User: The target is a tail completion protein from an uncultured Caudovirales phage.

Target sequence: MAGIFTDAIDTVAASLTALGLKPVTDPRNARPLTVFIELPSFESFGANPTSKVSDVTIVIRVLGAPPGNQDSTDYILGVVDTILGSDIAVINGQPSIATVGSQDLPCYDLTVKLTATL

Starting nanobody: EVQLVESGGGLVQPGGSLTLSCAASGSTSSLSEMAWYRQAPGKKRELVAGIFPIGVTYYMDSVKGRFTISRDNAKNSVYLQMNSLRAEDTAVYYCAAENLYTEDPKDYWGQGTLVTVSS

Predicted complex (target, then binder):
């Protein structure tokens, strides 16, 4: 039996790959102009002891370029529009700043919710 | 394994135009983003423009409105139309591509094509 968190990551990664977007899950590989999948979080409410349903939440971080002569806005919004036009179950989007190494990158966070049964 | 081969560089007057081409061969179904970079003498290599398989594009500020990146997925080729060229556009231009299936940066790179903008 595969774990629910591994399955959630793999599902989101496969969906991004199908859109032609390269997903990155290892923080050491996060870099400007990439799409990063954070480790999942979960909530479980009033679970039945014999049957559990848990919401797994994954944040997709669309990482821009360092401040300078690249237009991060066109990249970020183009990628975000692509993801929003797909079957990926995005429930929230927020502009943000991502710290990668010692560098702050403009970023857009997309929250994806998946339902998992143990 | 993917090979990238650039063409279309040359000498051009300020205000002129050139079209750069990059042909990809090999395991091209594994490609995601393709991009043009350039490196002027004594400068760091910089990203010029990028394009995803579905047509999402982005540009560095100094070329926006003058350069257009396009992609022909059937020919596994990417193009850079450069208009209103300026002396500061003089550089070796490199085609680069990313693999969809590896997390480590394993960019494929061409050998480069020289663009010289001079009176």
């Amino acid at each position: 039996m595969a774990g629910i968190f591994t399955d959630a990551i793999d599902t989101v990664a496969a969906s991004l790959t199908a859109l032609g977007l390269k997903p990155v899950t290892d923080p050491r590989n996060a870099r400007p102009l990439t799409v990063f999948i954070e480790l999942p979080s979960f909530e479980s409410f009033g679970a039945n002891p014999t049957s559990k349903v848990s919401d797994v939440t994954i944040v997709i971080r669309v990482l821009g370029a360092p401040p300078g002569n690249q237009d991060s806005t066109d990249y970020i919004l183009g990628v975000v529009d692509t993801i929003l036009g797909s079957d990926i179950a995005v429930i929230n989007g927020q502009p943000s700043i991502a710290t990668v190494g010692s560098q702050d990158l403009p970023c857009y966070d997309l929250t994806v919710k998946l339902t998992a049964t143990l | 394994e993917v090979q990238l081969v650039e063409s279309g560089g040359g000498l051009v007057q300020p205000g002129g135009s050139l079209t750069l081409s990059c042909a990809a061969s090999g395991s091209t179904s594994s490609l995601s983003e393709m991009a043009w970079y350039r490196q002027a003498p004594g400068k760091k290599r910089e990203l010029v423009a990028g394009i995803f398989p579905i047509g999402v594009t982005y540009y560095m500020d100094s070329v926006k409105g003058r350069f257009t990146i396009s992609r022909d997925n059937a020919k596994n080729s990417v193009y850079l139309q450069m208009n209103s060229l300026r002396a500061e556009d003089t550089a070796v231009y490199y085609c680069a591509a990313e693999n969809l299936y590896t997390e480590d940066p394993k960019d494929y790179w061409g050998q480069g094509t020289l663009v010289t903008v001079s009176s």

Where does the nanobody sit?

Model: It covers the target's G20–D26 loop, nearby R31 and L33, and a helical face around Y75. Numbering is sequential along each chain, not an antibody scheme. All structures and binding changes here are computed rather than measured. Each design builds on the best so far, the parent.

User: Binder F52 rests against target L21 and Y75, while binder D104 hydrogen-bonds to target K22 and N29. Does F52L with D104K compromise binding relative to the start?

Model: No, it's a predicted improvement, and both changes stay. L52 keeps target Y75, which binder V56 now touches too. K104 keeps only the backbone bond to target K22. These contacts don't clearly explain the gain or single out either change.

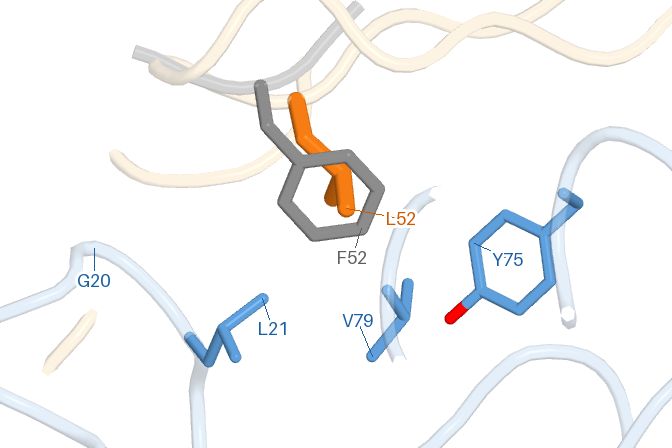
F52L beside target L21 and Y75, with the old side chain gray, the new one orange and target residues blue. Throughout, dashed lines are the polar contacts of just the one model drawn; a bond that most other predictions lack is treated as absent in the text.

User: Binder Y58 lies against target L33 and Y75. True or false: with Y58F, the nanobody no longer binds as well as the parent.

Model: False; it's predicted to bind better, so Y58F is kept. The ring holds both contacts, suggesting that this greasy patch has no use for the hydroxyl.

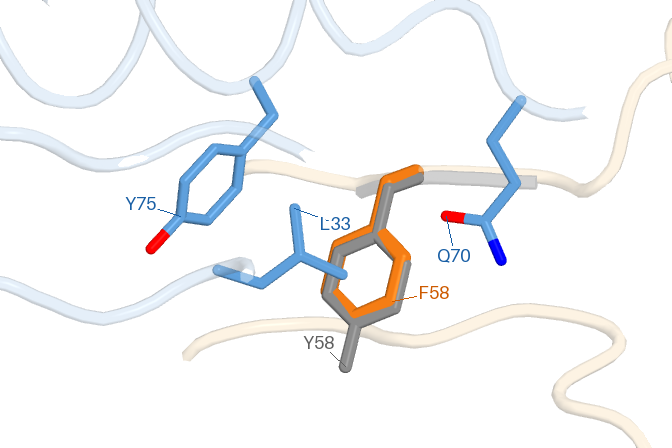
Y58F with target L33, Q70 and Y75.

User: Binder E33 grazes target L33, and binder D107 grazes target K22. Would E33V with D107P bind better or worse than the parent?

Model: Far worse in the prediction, with no reliable placement on the target. Proline may distort CDR3, but either change could be responsible.

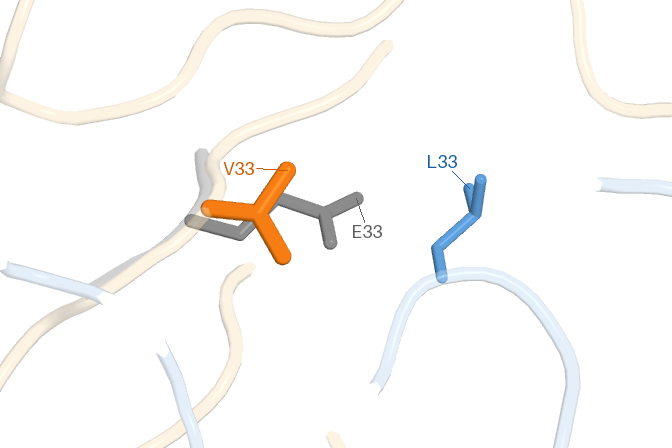
E33V beside target L33.

User: Binder I54 leans on target T82, and binder P105 on target R31. Does I54S with P105F compromise binding?

Model: No, modelled binding improves, making this the parent. S54 only skims target T82, while F105 meets target R31. Binder L100 trades target K22 for L21, and binder S32 gains a bond to target G20. An aromatic ring may suit arginine's flat end, though neither change is tested alone.

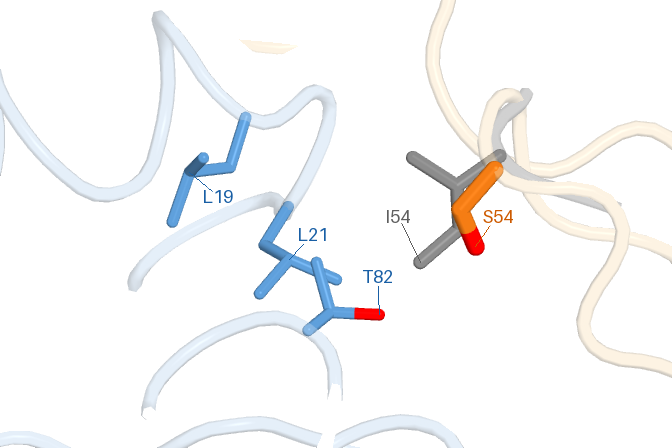
I54S near target L19, L21 and T82.

User: Binder P53 sits against target G20. True or false: P53V binds less well than the parent.

Model: True, much less well by prediction. Valine still touches target G20, but binder S32 loses its bond there, and binder D107 loses a salt bridge to target K22. Proline's rigidity may help align these loops.

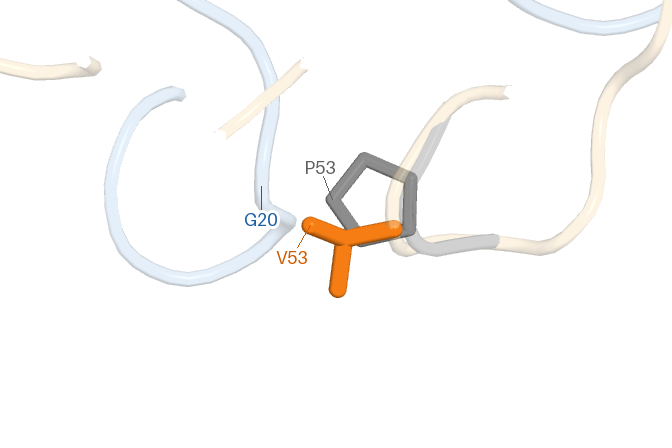
P53V beside target G20.

User: Binder L100 covers target T17, G20 and L21, and binder E103 hydrogen-bonds to target T25, D26, N29 and R31. Would L100P with E103D bind better or worse?

Model: Much worse, as computed. P100 touches target T17 and K22, while D103 loses those bonds and sits near the like charge of target D26. Shorter reach and repulsion may hurt, as may the proline.

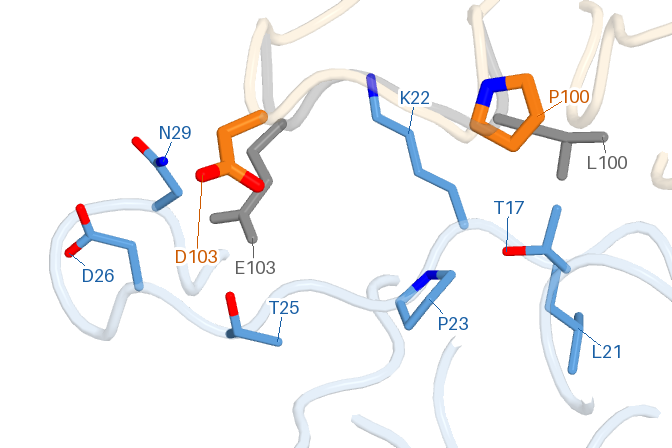
L100P and E103D with target T17, K22, T25, D26 and N29.

User: Binder E98 forms salt bridges with target K22 and R31, and binder K104's backbone bonds to that same lysine. Does E98Y with K104D compromise binding?

Model: Yes, predicted binding falls sharply, and no trustworthy complex emerges. Since the start accommodates D104, suspicion falls on the bulky, uncharged tyrosine, but its effect isn't isolated.

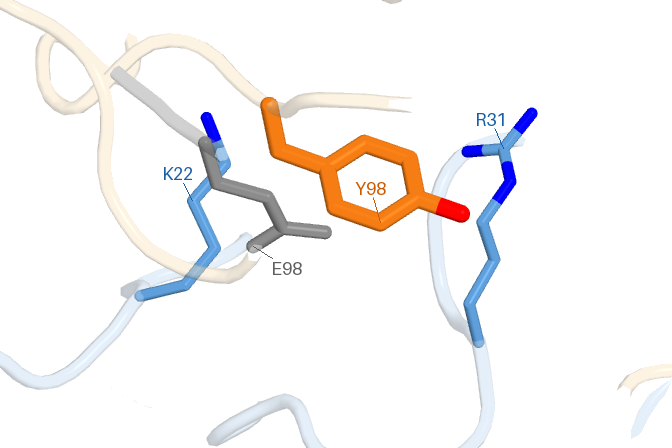
E98Y with target K22 and R31.

User: Take binder L100 again, on target T17, G20 and L21. True or false: L100N falls short of the parent.

Model: True, far short in the model. Asparagine merely brushes target K22 and P23, and binder N99 and T102 lose their backbone bonds to that lysine. Leucine's nonpolar bulk probably anchors this stretch of CDR3.

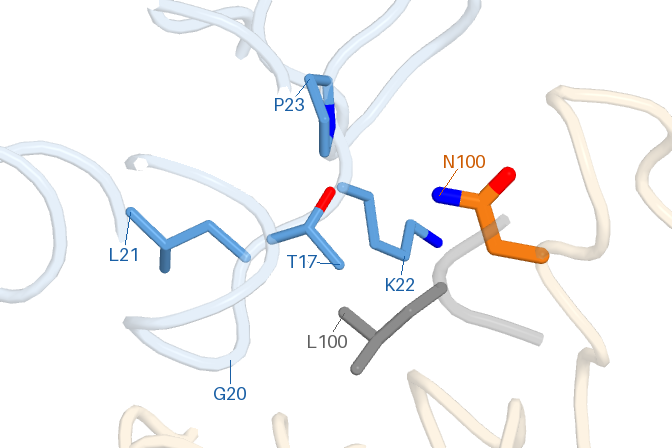
L100N among target T17, G20, L21, K22 and P23.

User: Binder P53 meets target G20, and binder F58 meets target L33 and Y75. Would P53N with F58I bind better or worse?

Model: The prediction is far worse. Both new residues keep those partners, but binder S32 again loses its bond to target G20. Losing proline's stiffness, the flat ring or both could account for it.

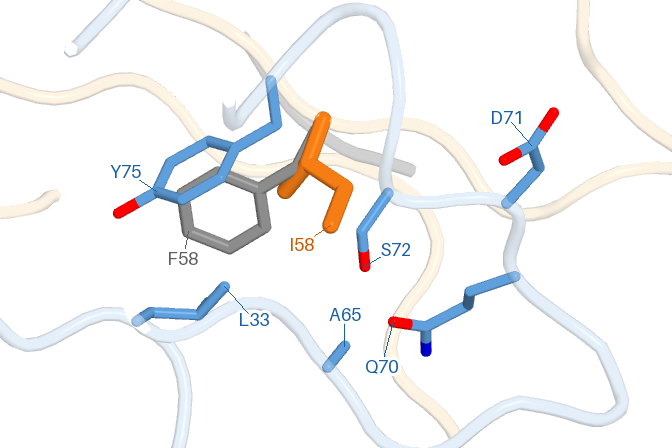
F58I with target L33, A65, Q70 and Y75.

User: Binder L52 now only lightly touches target L21, Y75 and V79. Does L52R compromise binding?

Model: Yes, severely, according to the model, which finds no convincing pose. A long, charged side chain probably fits poorly among these hydrophobic neighbours.

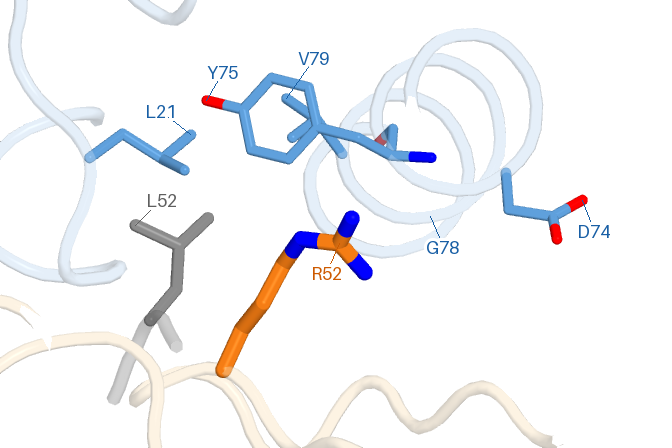
L52R near target L21, Y75 and V79.

User: Binder F58 nestles against target L33 and Y75. True or false: with F58W, binding no longer matches the parent's.

Model: True; it's expected to be far weaker, and the placement is uncertain. Tryptophan may be too large for a space that suits phenylalanine.

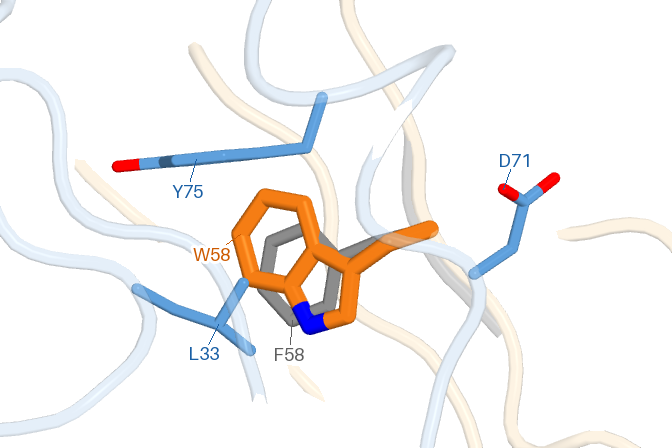
F58W laid onto the parent's pose, with target L33, D71 and Y75.

User: Would L100K, replacing the binder leucine that contacts target T17, G20 and L21, bind better or worse?

Model: Much worse by prediction, without a dependable pose. Lysine offers length but adds a charge, so its failure fits the idea of a nonpolar anchor.

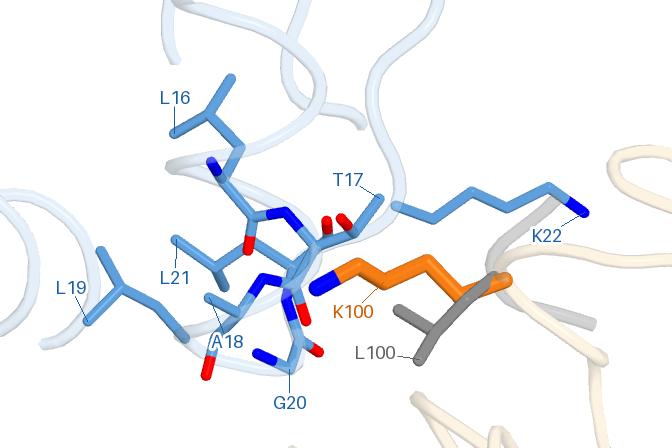
L100K laid onto the parent's pose, near target T17, G20 and L21.

User: Binder E103 hydrogen-bonds to the backbone of target T25 and D26, among other partners. Does E103R compromise binding?

Model: Yes, the computed loss is large, and the arrangement is unresolved. Glutamate can accept hydrogen bonds from backbone amides, a job arginine's side chain is unlikely to take over.

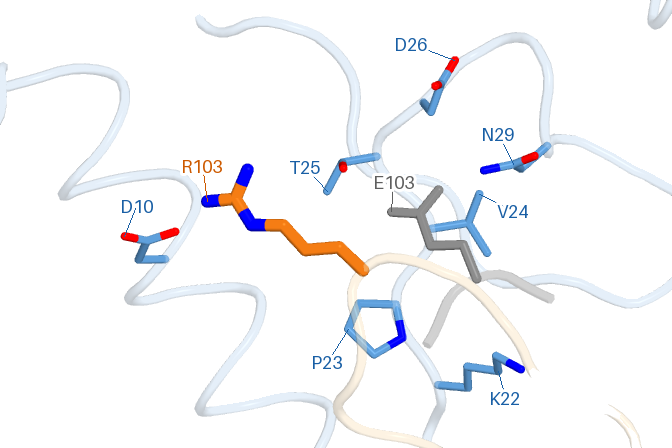
E103R laid onto the parent's pose, with target T25, D26 and N29.

User: Binder E33 and S54 scarcely reach target L33 and T82, respectively. True or false: E33G with S54E binds less well than the parent.

Model: True, by a wide predicted margin, with no credible docking. Glycine might loosen CDR1, or the new glutamate might be awkward near the target helix; the pair leaves this open.

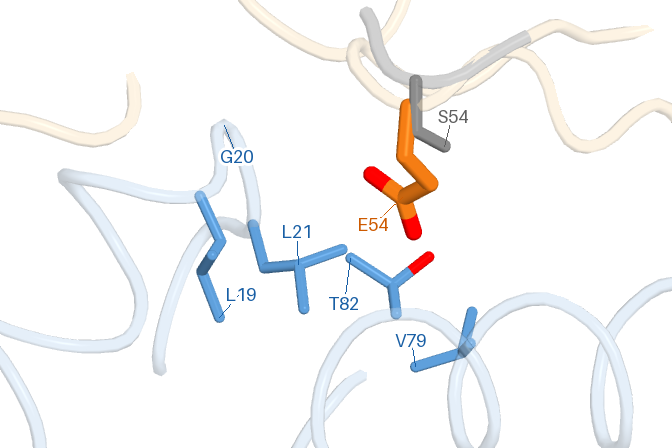
S54E laid onto the parent's pose, near target L21, V79 and T82.

User: Binder S32 hydrogen-bonds to the backbone of target G20. Would S32W bind better or worse?

Model: Far worse, the model predicts. Tryptophan spreads over target G20, L21 and K22 without that bond. Binder L100 loses target L21, and binder K104 and D107 lose their links to target K22, so the ring probably crowds CDR3.

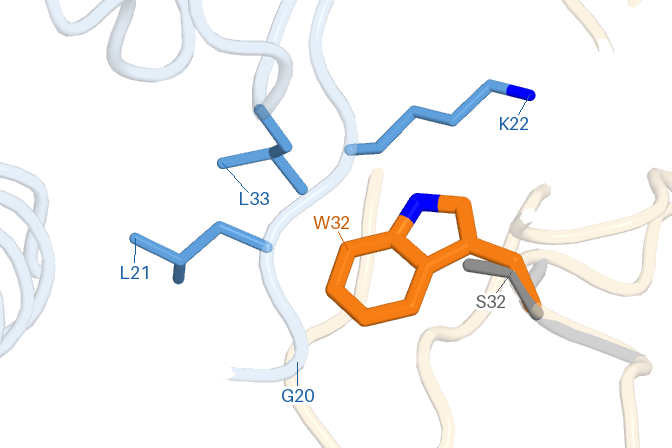
S32W with the parent laid onto the new pose, beside target G20, L21 and K22.

User: Binder E98 presses against target K22 and pairs its charge with target K22 and R31. Does E98D compromise binding?

Model: No, it's a predicted improvement, and it stays. D98 still touches target K22 but forms neither salt bridge. That lysine gains a hydrogen bond from binder T102 and contact with binder F105, so the shorter acid may let its neighbours settle closer.

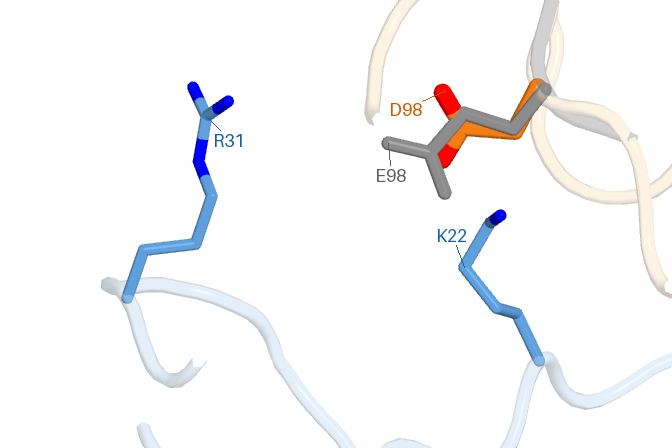
E98D with target K22 and R31.

User: Which design comes out best overall?

Model: The one carrying F52L, I54S, Y58F, E98D, D104K and P105F. It is predicted to bind far better than the start, with a confidently modelled interface.

Its sequence: EVQLVESGGGLVQPGGSLTLSCAASGSTSSLSEMAWYRQAPGKKRELVAGILPSGVTFYMDSVKGRFTISRDNAKNSVYLQMNSLRAEDTAVYYCAADNLYTEKFKDYWGQGTLVTVSS

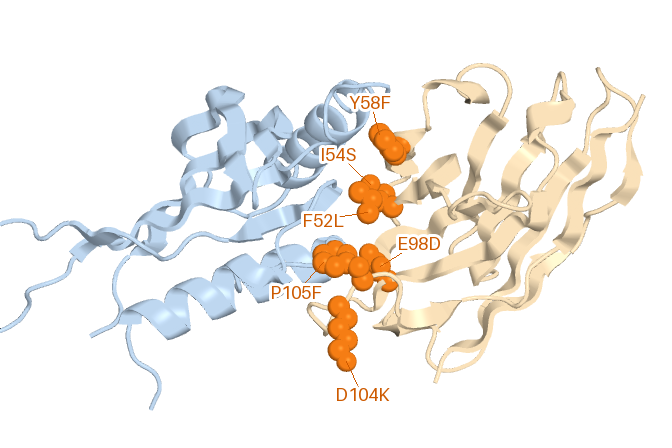
The whole final complex, with the target pale blue, the binder pale orange and side chains that differ from the start as orange spheres.

User: What does this target want from a binder?

Model: The predictions favor a CDR3 fitted around target K22, with backbone bonds from binder N99, T102 and K104 and a short acid at 98. They favor leucine at binder 100 against target T17, G20 and L21, and glutamate at binder 103 to reach target T25, D26 and N29. Binder F105 covers target K22, V24, R31 and T34, though it, like L52, S54 and K104, is supported only as part of a pair.

Elsewhere they favor phenylalanine at binder 58 and a nonpolar residue at 52 against target Y75, with the binder's small S32 and rigid P53 beside target G20. They argue against tryptophan at binder 32 or 58, arginine at 52 or 103, polar residues at 100, and replacing P53. Both designs that alter binder E33 also fare badly, although each carries a second change.